The binder covered a largely helical face of a HEPN domain-containing protein from Mycobacteroides, where leucine, valine and phenylalanine side chains formed a hydrophobic patch edged with arginines and lysines.

The target sequence: MLDKGYLGRVTGGAADGRYRVAEARQRIDSAEKLLKTDPVGAFEMAYGGVRQAVTALLLQQGLRPKSEGGHIAIVEAARAQFGDRFDFFNAMRRTRNRLEYPDAAGDLTVEGSDAAAAIAYAKQTVTAVDKLIPNLGMWQ

The starting design, a 63-residue minibinder: QSSSSVSVEEVEDVASVVLGEYLDFLEELEEEGEEELSEEEEEELELYSSVLEQMFEFVLENQ

The two are predicted to dock like this:
Amino acid sequence: MLDKGYLGRVTGGAADGRYRVAEARQRIDSAEKLLKTDPVGAFEMAYGGVRQAVTALLLQQGLRPKSEGGHIAIVEAARAQFGDRFDFFNAMRRTRNRLEYPDAAGDLTVEGSDAAAAIAYAKQTVTAVDKLIPNLGMWQ
Amino acid sequence: QSSSSVSVEEVEDVASVVLGEYLDFLEELEEEGEEELSEEEEEELELYSSVLEQMFEFVLENQ
Repeated sequence: MLDKGYLGRVTGGAADGRYRVAEARQRIDSAEKLLKTDPVGAFEMAYGGVRQAVTALLLQQGLRPKSEGGHIAIVEAARAQFGDRFDFFNAMRRTRNRLEYPDAAGDLTVEGSDAAAAIAYAKQTVTAVDKLIPNLGMWQ
Repeated sequence: QSSSSVSVEEVEDVASVVLGEYLDFLEELEEEGEEELSEEEEEELELYSSVLEQMFEFVLENQ
């Protein structure tokens, strides 16, 4: 049951973010266990894990006053600044979209090397999220 | 100012995921065909923008 305010109701932000990051790590651990037998499942869990960690960061940040006229400019600036790193993640994002909404072709596969790369990316990025969340030491 | 233990590459990876969330959200709004954003939708867009701006500042200061 969804409540309005999940994003705005993070009391003590760091504590809630801590639990969400811990769940992200569990998903990535599960992805490693699946890698050899189910690369598609491993990919999906790694992708889900990194999104969970980043969501925890977003909730930690809270709300800021409106930024007029910046939203579209930010997309173009991000693509220019982050280059190949965004292209790598965006390819993962497109793969997730196809897996989540398979069409009649249903033949999209994820190779073991791609799933392994997604896991490595997710591990690195979850570690980065931990470094960026205030009060990281409170939950470790 | 960002954590001194975070590398530029690490911040770029986090920012890439935030941008992906933002793009997903924009696609949802487009599919809805909304002419006006709800207060919650505006807050979510502002959150993505705010986080990306902070990450841009970090990357620029540390390149």

Every structure and binding outcome described here was computed, and none was measured. The binder's first helix lay across the patch, with acidic side chains reaching to the basic rim, while its second helix covered the adjoining surface. Each round made one mutation in the template, the best design up to that point.

In round one, swapping Glu10 to Ser left an equally good predicted binder. The glutamate, in the first helix, had rested against target Ala128 and formed a salt bridge with target Lys131. Serine only grazed Ala128, while binder Asp13 gained a hydrogen bond to target Gln124. The bridge seemed dispensable, or else was compensated.

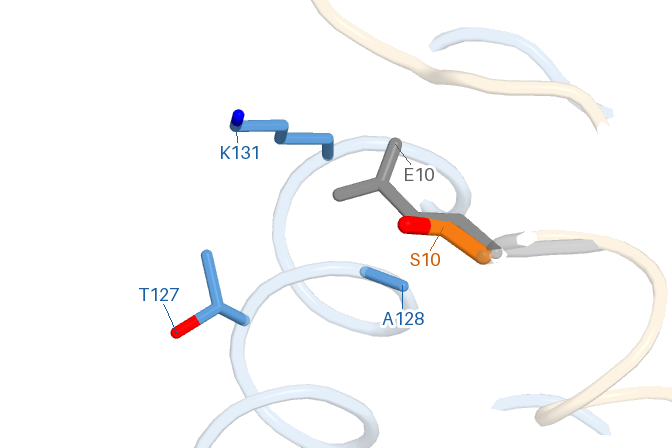
Glu10 to Ser near target Ala128 and Lys131, with the old side chain gray, the new one orange and target residues blue. These views use one predicted model apiece and draw its polar contacts as dashes; the description keeps to bonds found in a majority of the models.

With Glu53 to Met in place, the binder was predicted to match the template. This second-helix position lost its hydrogen bond to target Ser67 but still leaned on target Ile74, a contact well suited to methionine.

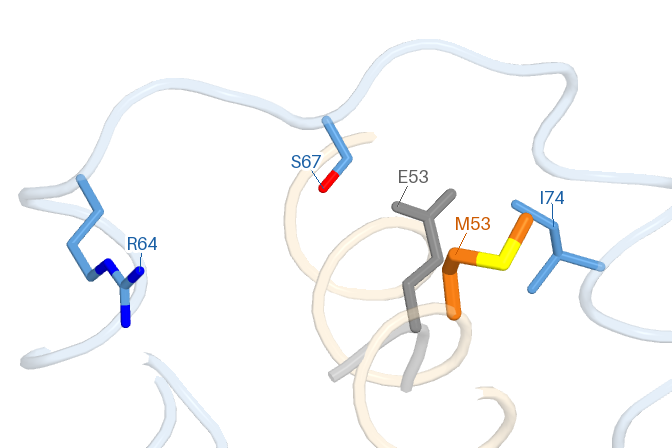
Glu53 to Met beside target Ser67 and Ile74.

Ser3 to Ile, in round three, made little difference to predicted binding. The serine, in the N-terminal loop, had no lasting partner, whereas isoleucine reached target Met138. A hydrophobic contact from a presumably mobile tail may be worth little.

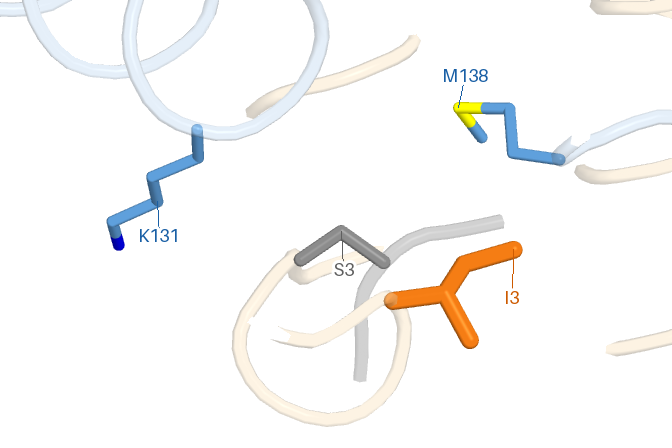
Ser3 to Ile near target Lys131 and Met138.

For Gln54 to Asn, the computed verdict was unchanged binding. Shortening this second-helix amide traded a glancing contact with target Arg64 for packing against target Trp139, apparently an even exchange.

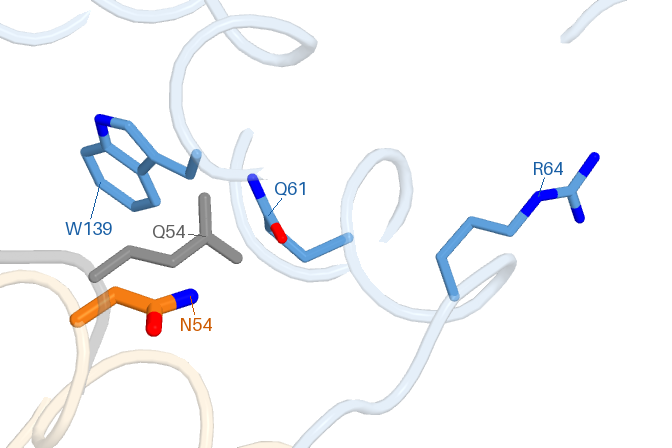
Gln54 to Asn among target Gln61, Arg64 and Trp139.

Upon mutating Ser16 to Asp, the complex was predicted to form far less readily. The serine, in the first helix, had nestled against target Phe86 and hydrogen-bonded to its backbone. The mutant could not be placed reliably, so the reason is an inference: aspartate is larger, normally cannot donate a hydrogen bond, and would be costly to bury beside an aromatic ring.

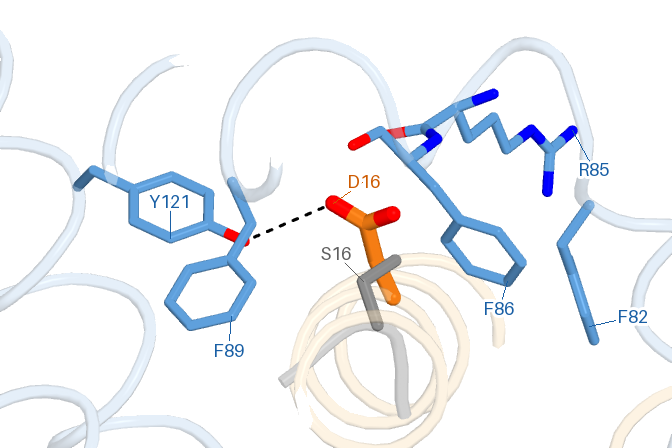
Ser16 to Asp with target Arg85, Phe86, Phe89 and Tyr121.

In round six, swapping Ser38 to Thr gave a binder of about the same predicted strength. Neither side chain made steady contact with the target from this spot in the loop between the helices.

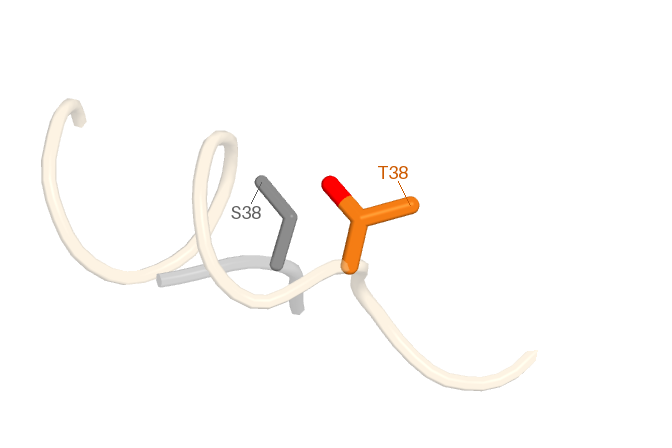
Ser38 to Thr, with no target residue close enough to draw.

With Asp24 to Pro, the binder fell far below the template in the prediction. The aspartate had formed salt bridges with target Arg93 and Arg96, and the mutant yielded no trustworthy model of the complex. Proline removes the charge and also lacks the backbone NH that a helix needs, so lost bridges, a distorted first helix or both could have been responsible.

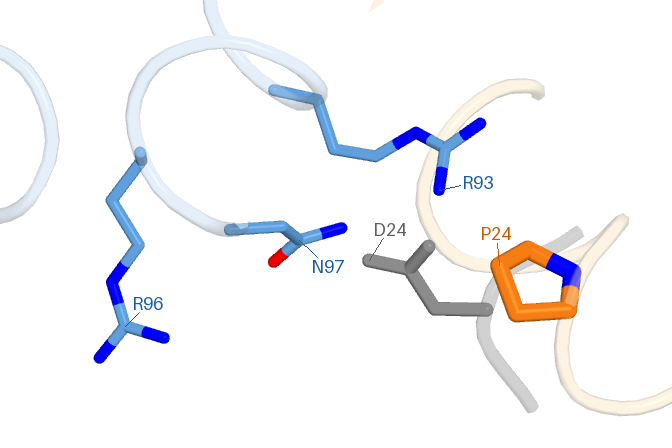
Asp24 to Pro facing target Arg93, Arg96 and Asn97.

Glu21 to Trp, in round eight, rendered the binder less potent in the model. The glutamate had lain along target Arg51 and paired with its charge. Tryptophan still touched Arg51, reached target Val54 and Leu58, and hydrogen-bonded to target Tyr47, while binder Val17 picked up target Val50. But the Arg51 bridge was gone, binder Val14 lost target Ala128 and Val129, and binder Glu27 lost its bridge to target Arg93. The bulky ring probably shifted the first helix, costing more along its length than it gained locally.

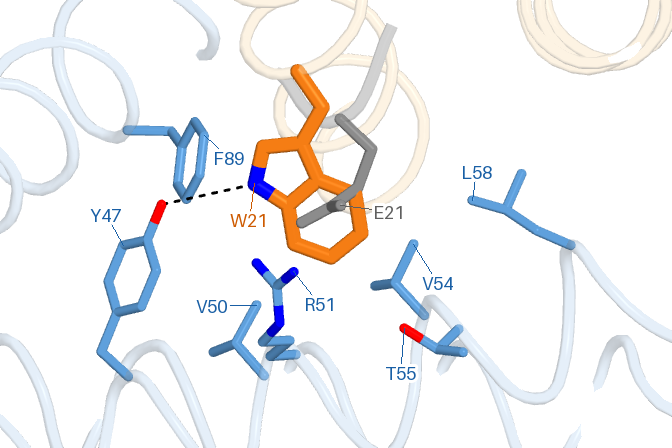
Glu21 to Trp among target Tyr47, Arg51, Val54 and Leu58.

The computed verdict on Ala15 to Gly was improved binding. Alanine had pressed against target Phe82 from the first helix. Glycine hardly reached that ring, but binder Leu52, in the second helix, now packed against it. Glycine usually destabilizes a helix, yet here removing the methyl group may have let the binder close more snugly around Phe82. This design became the template.

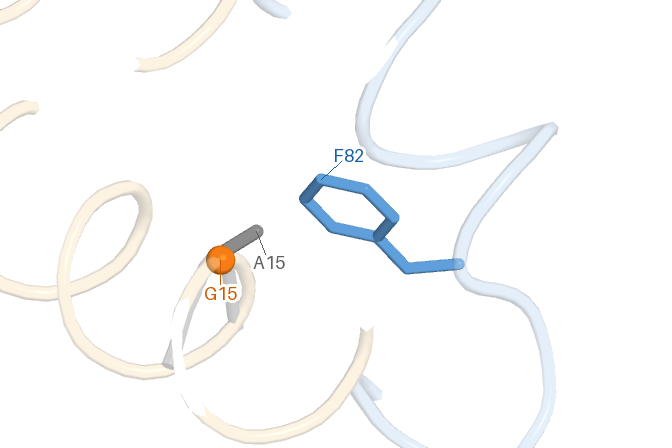
Ala15 to Gly beside target Phe82.

Upon mutating Glu34 to Gln in round ten, the modelled complex formed as readily as with the new template. This loop residue had no persistent target contact, whether charged or neutral.

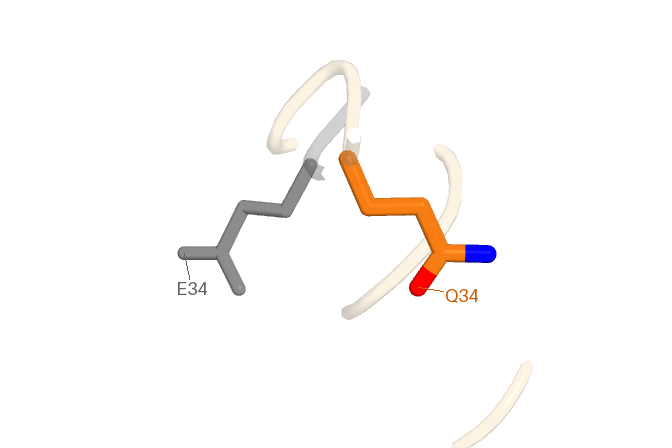
Glu34 to Gln, with no target residue within drawing range.

Swapping Ser4 to Lys left predicted binding about where it was. Like the serine, the longer, positive side chain found no stable partner from the N-terminal loop.

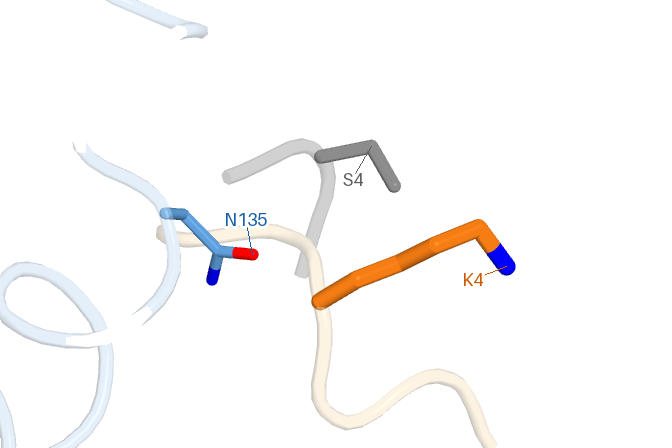
Ser4 to Lys near target Asn135, with the old binder laid onto the new pose.

With Leu23 to Gln, in round twelve, the binder was expected to match the template. Leucine had packed from the first helix against target Val75, Phe86 and Arg93. Glutamine gave up that packing for a hydrogen bond to Arg93, and binder Leu60 slipped away from target Gln81. Lying where the patch met the rim, this position could apparently use either chemistry.

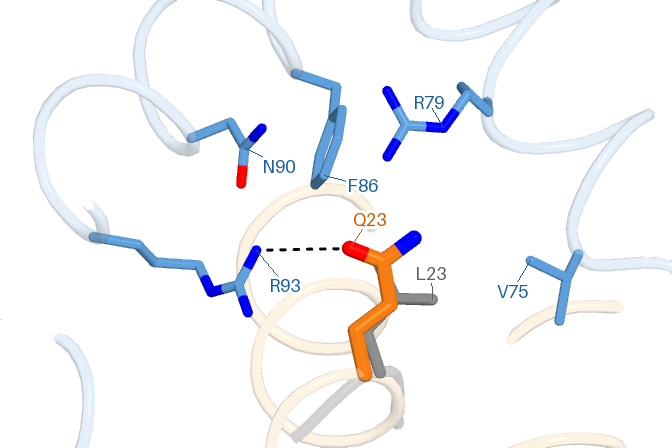
Leu23 to Gln among target Val75, Phe86 and Arg93.

Val17 to Ala made the binder less potent in the prediction. Valine had filled the space between target Val54, Phe89 and Tyr121, and alanine reached only Phe89. Binder Val18 moved from target Leu58 to Val54, binder Val6 lost target Lys131, and binder Asp24 gained a hydrogen bond to target Asn97. These adjustments seemingly could not make up for an underfilled hydrophobic pocket.

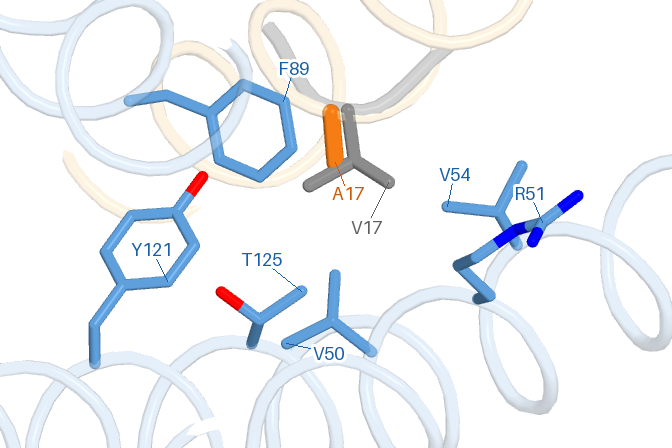
Val17 to Ala among target Val54, Phe89 and Tyr121.

For Ser2 to Arg, in round fourteen, computed binding was essentially unchanged. This residue near the tip of the N-terminal loop had no regular contact with the target before or after.

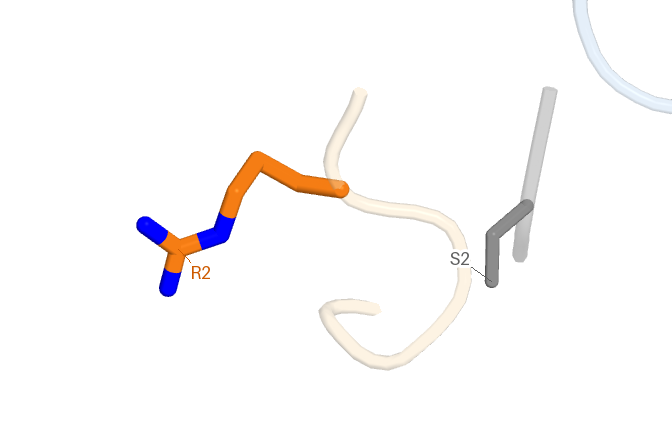
Ser2 to Arg, with the old binder laid onto the new pose and no target residue near enough to draw.

Upon mutating Glu10 to Asp, the complex was predicted to form just as readily. The shorter acid kept both the contact with target Ala128 and the salt bridge to target Lys131, although binder Leu47 lost touch with target Gln61. Together with the earlier serine result, this suggested that neither length nor charge mattered much here.

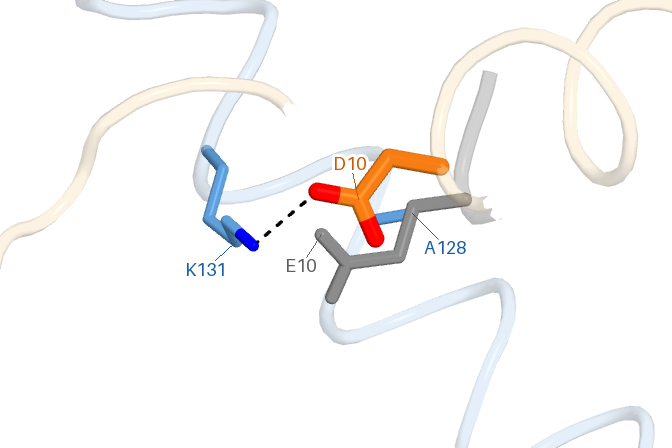
Glu10 to Asp beside target Ala128 and Lys131.

Swapping Leu60 to Asp, in round sixteen, produced a comparable predicted binder. Leucine had rested on target Gln81 from the end of the second helix, and aspartate merely brushed it. Binder Asp13 gained packing against target Arg85, while binder Val6 lost target Lys131. The position was probably exposed enough to accept a charge.

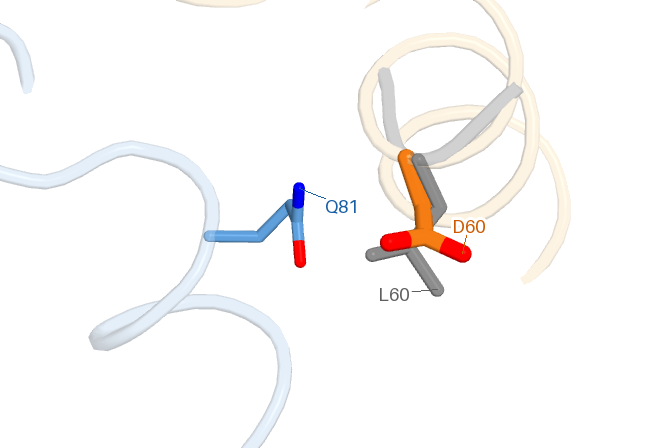
Leu60 to Asp next to target Gln81.

With Glu12 to Lys in place, the binder was predicted to outbind the template. Both side chains lay against target Phe82 and Arg85, and the glutamate had made no salt bridge there to lose. Binder Leu19 and Met55 now joined the packing around Phe82, while binder Leu47 lost target Gln61. Closer enclosure of that ring may account for the gain, though the contacts do not explain why a positive charge beside an arginine should bring it about. The mutation was kept.

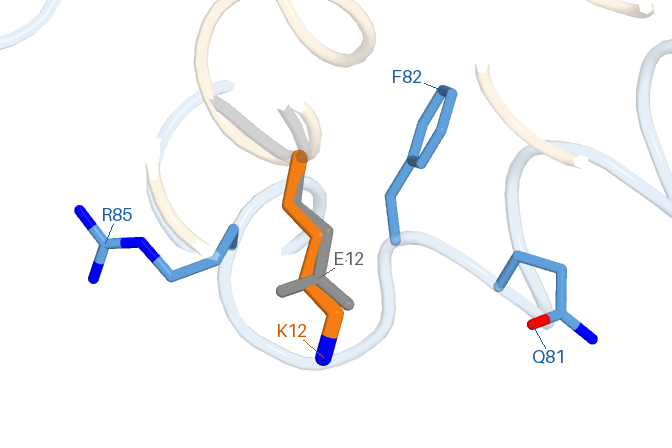
Glu12 to Lys with target Gln81, Phe82 and Arg85.

The best design overall thus carried Ala15 to Gly and Glu12 to Lys. Its interface was modelled with confidence, and it was predicted to bind far better than the starting design.

Its sequence: QSSSSVSVEEVKDVGSVVLGEYLDFLEELEEEGEEELSEEEEEELELYSSVLEQMFEFVLENQ

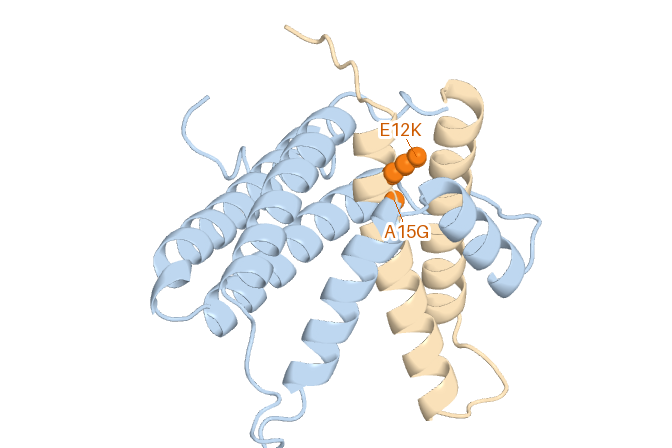
The whole final complex, with the target pale blue, the binder pale orange and the side chains that differ from the start as orange spheres.

For this target, the predictions favored a closely fitted first helix over a hydrophobic center. Binder Val17 filled the pocket of target Val54, Phe89 and Tyr121 better than alanine did, with binder Val14, Val18 and Leu19 extending the nonpolar face. Both gains coincided with more packing around target Phe82, with glycine at binder position 15, lysine at 12, and Leu19, Leu52, Met55 and Phe56 gathered about the ring. At binder position 16, the models favored a small, neutral hydrogen-bonding side chain against target Phe86.

Along the rim, the preferred design kept acids at binder positions 21 and 24, facing target Arg51, Arg93 and Arg96. Binder Asp13 and Glu27 also formed salt bridges but were never mutated. The loop positions tried, along with binder positions 10, 23, 53, 54 and 60, tolerated their substitutions without benefit. The changes the predictions disfavored were an acid at 16, a smaller side chain at 17, a bulky aromatic at 21 and a proline within the first helix at 24.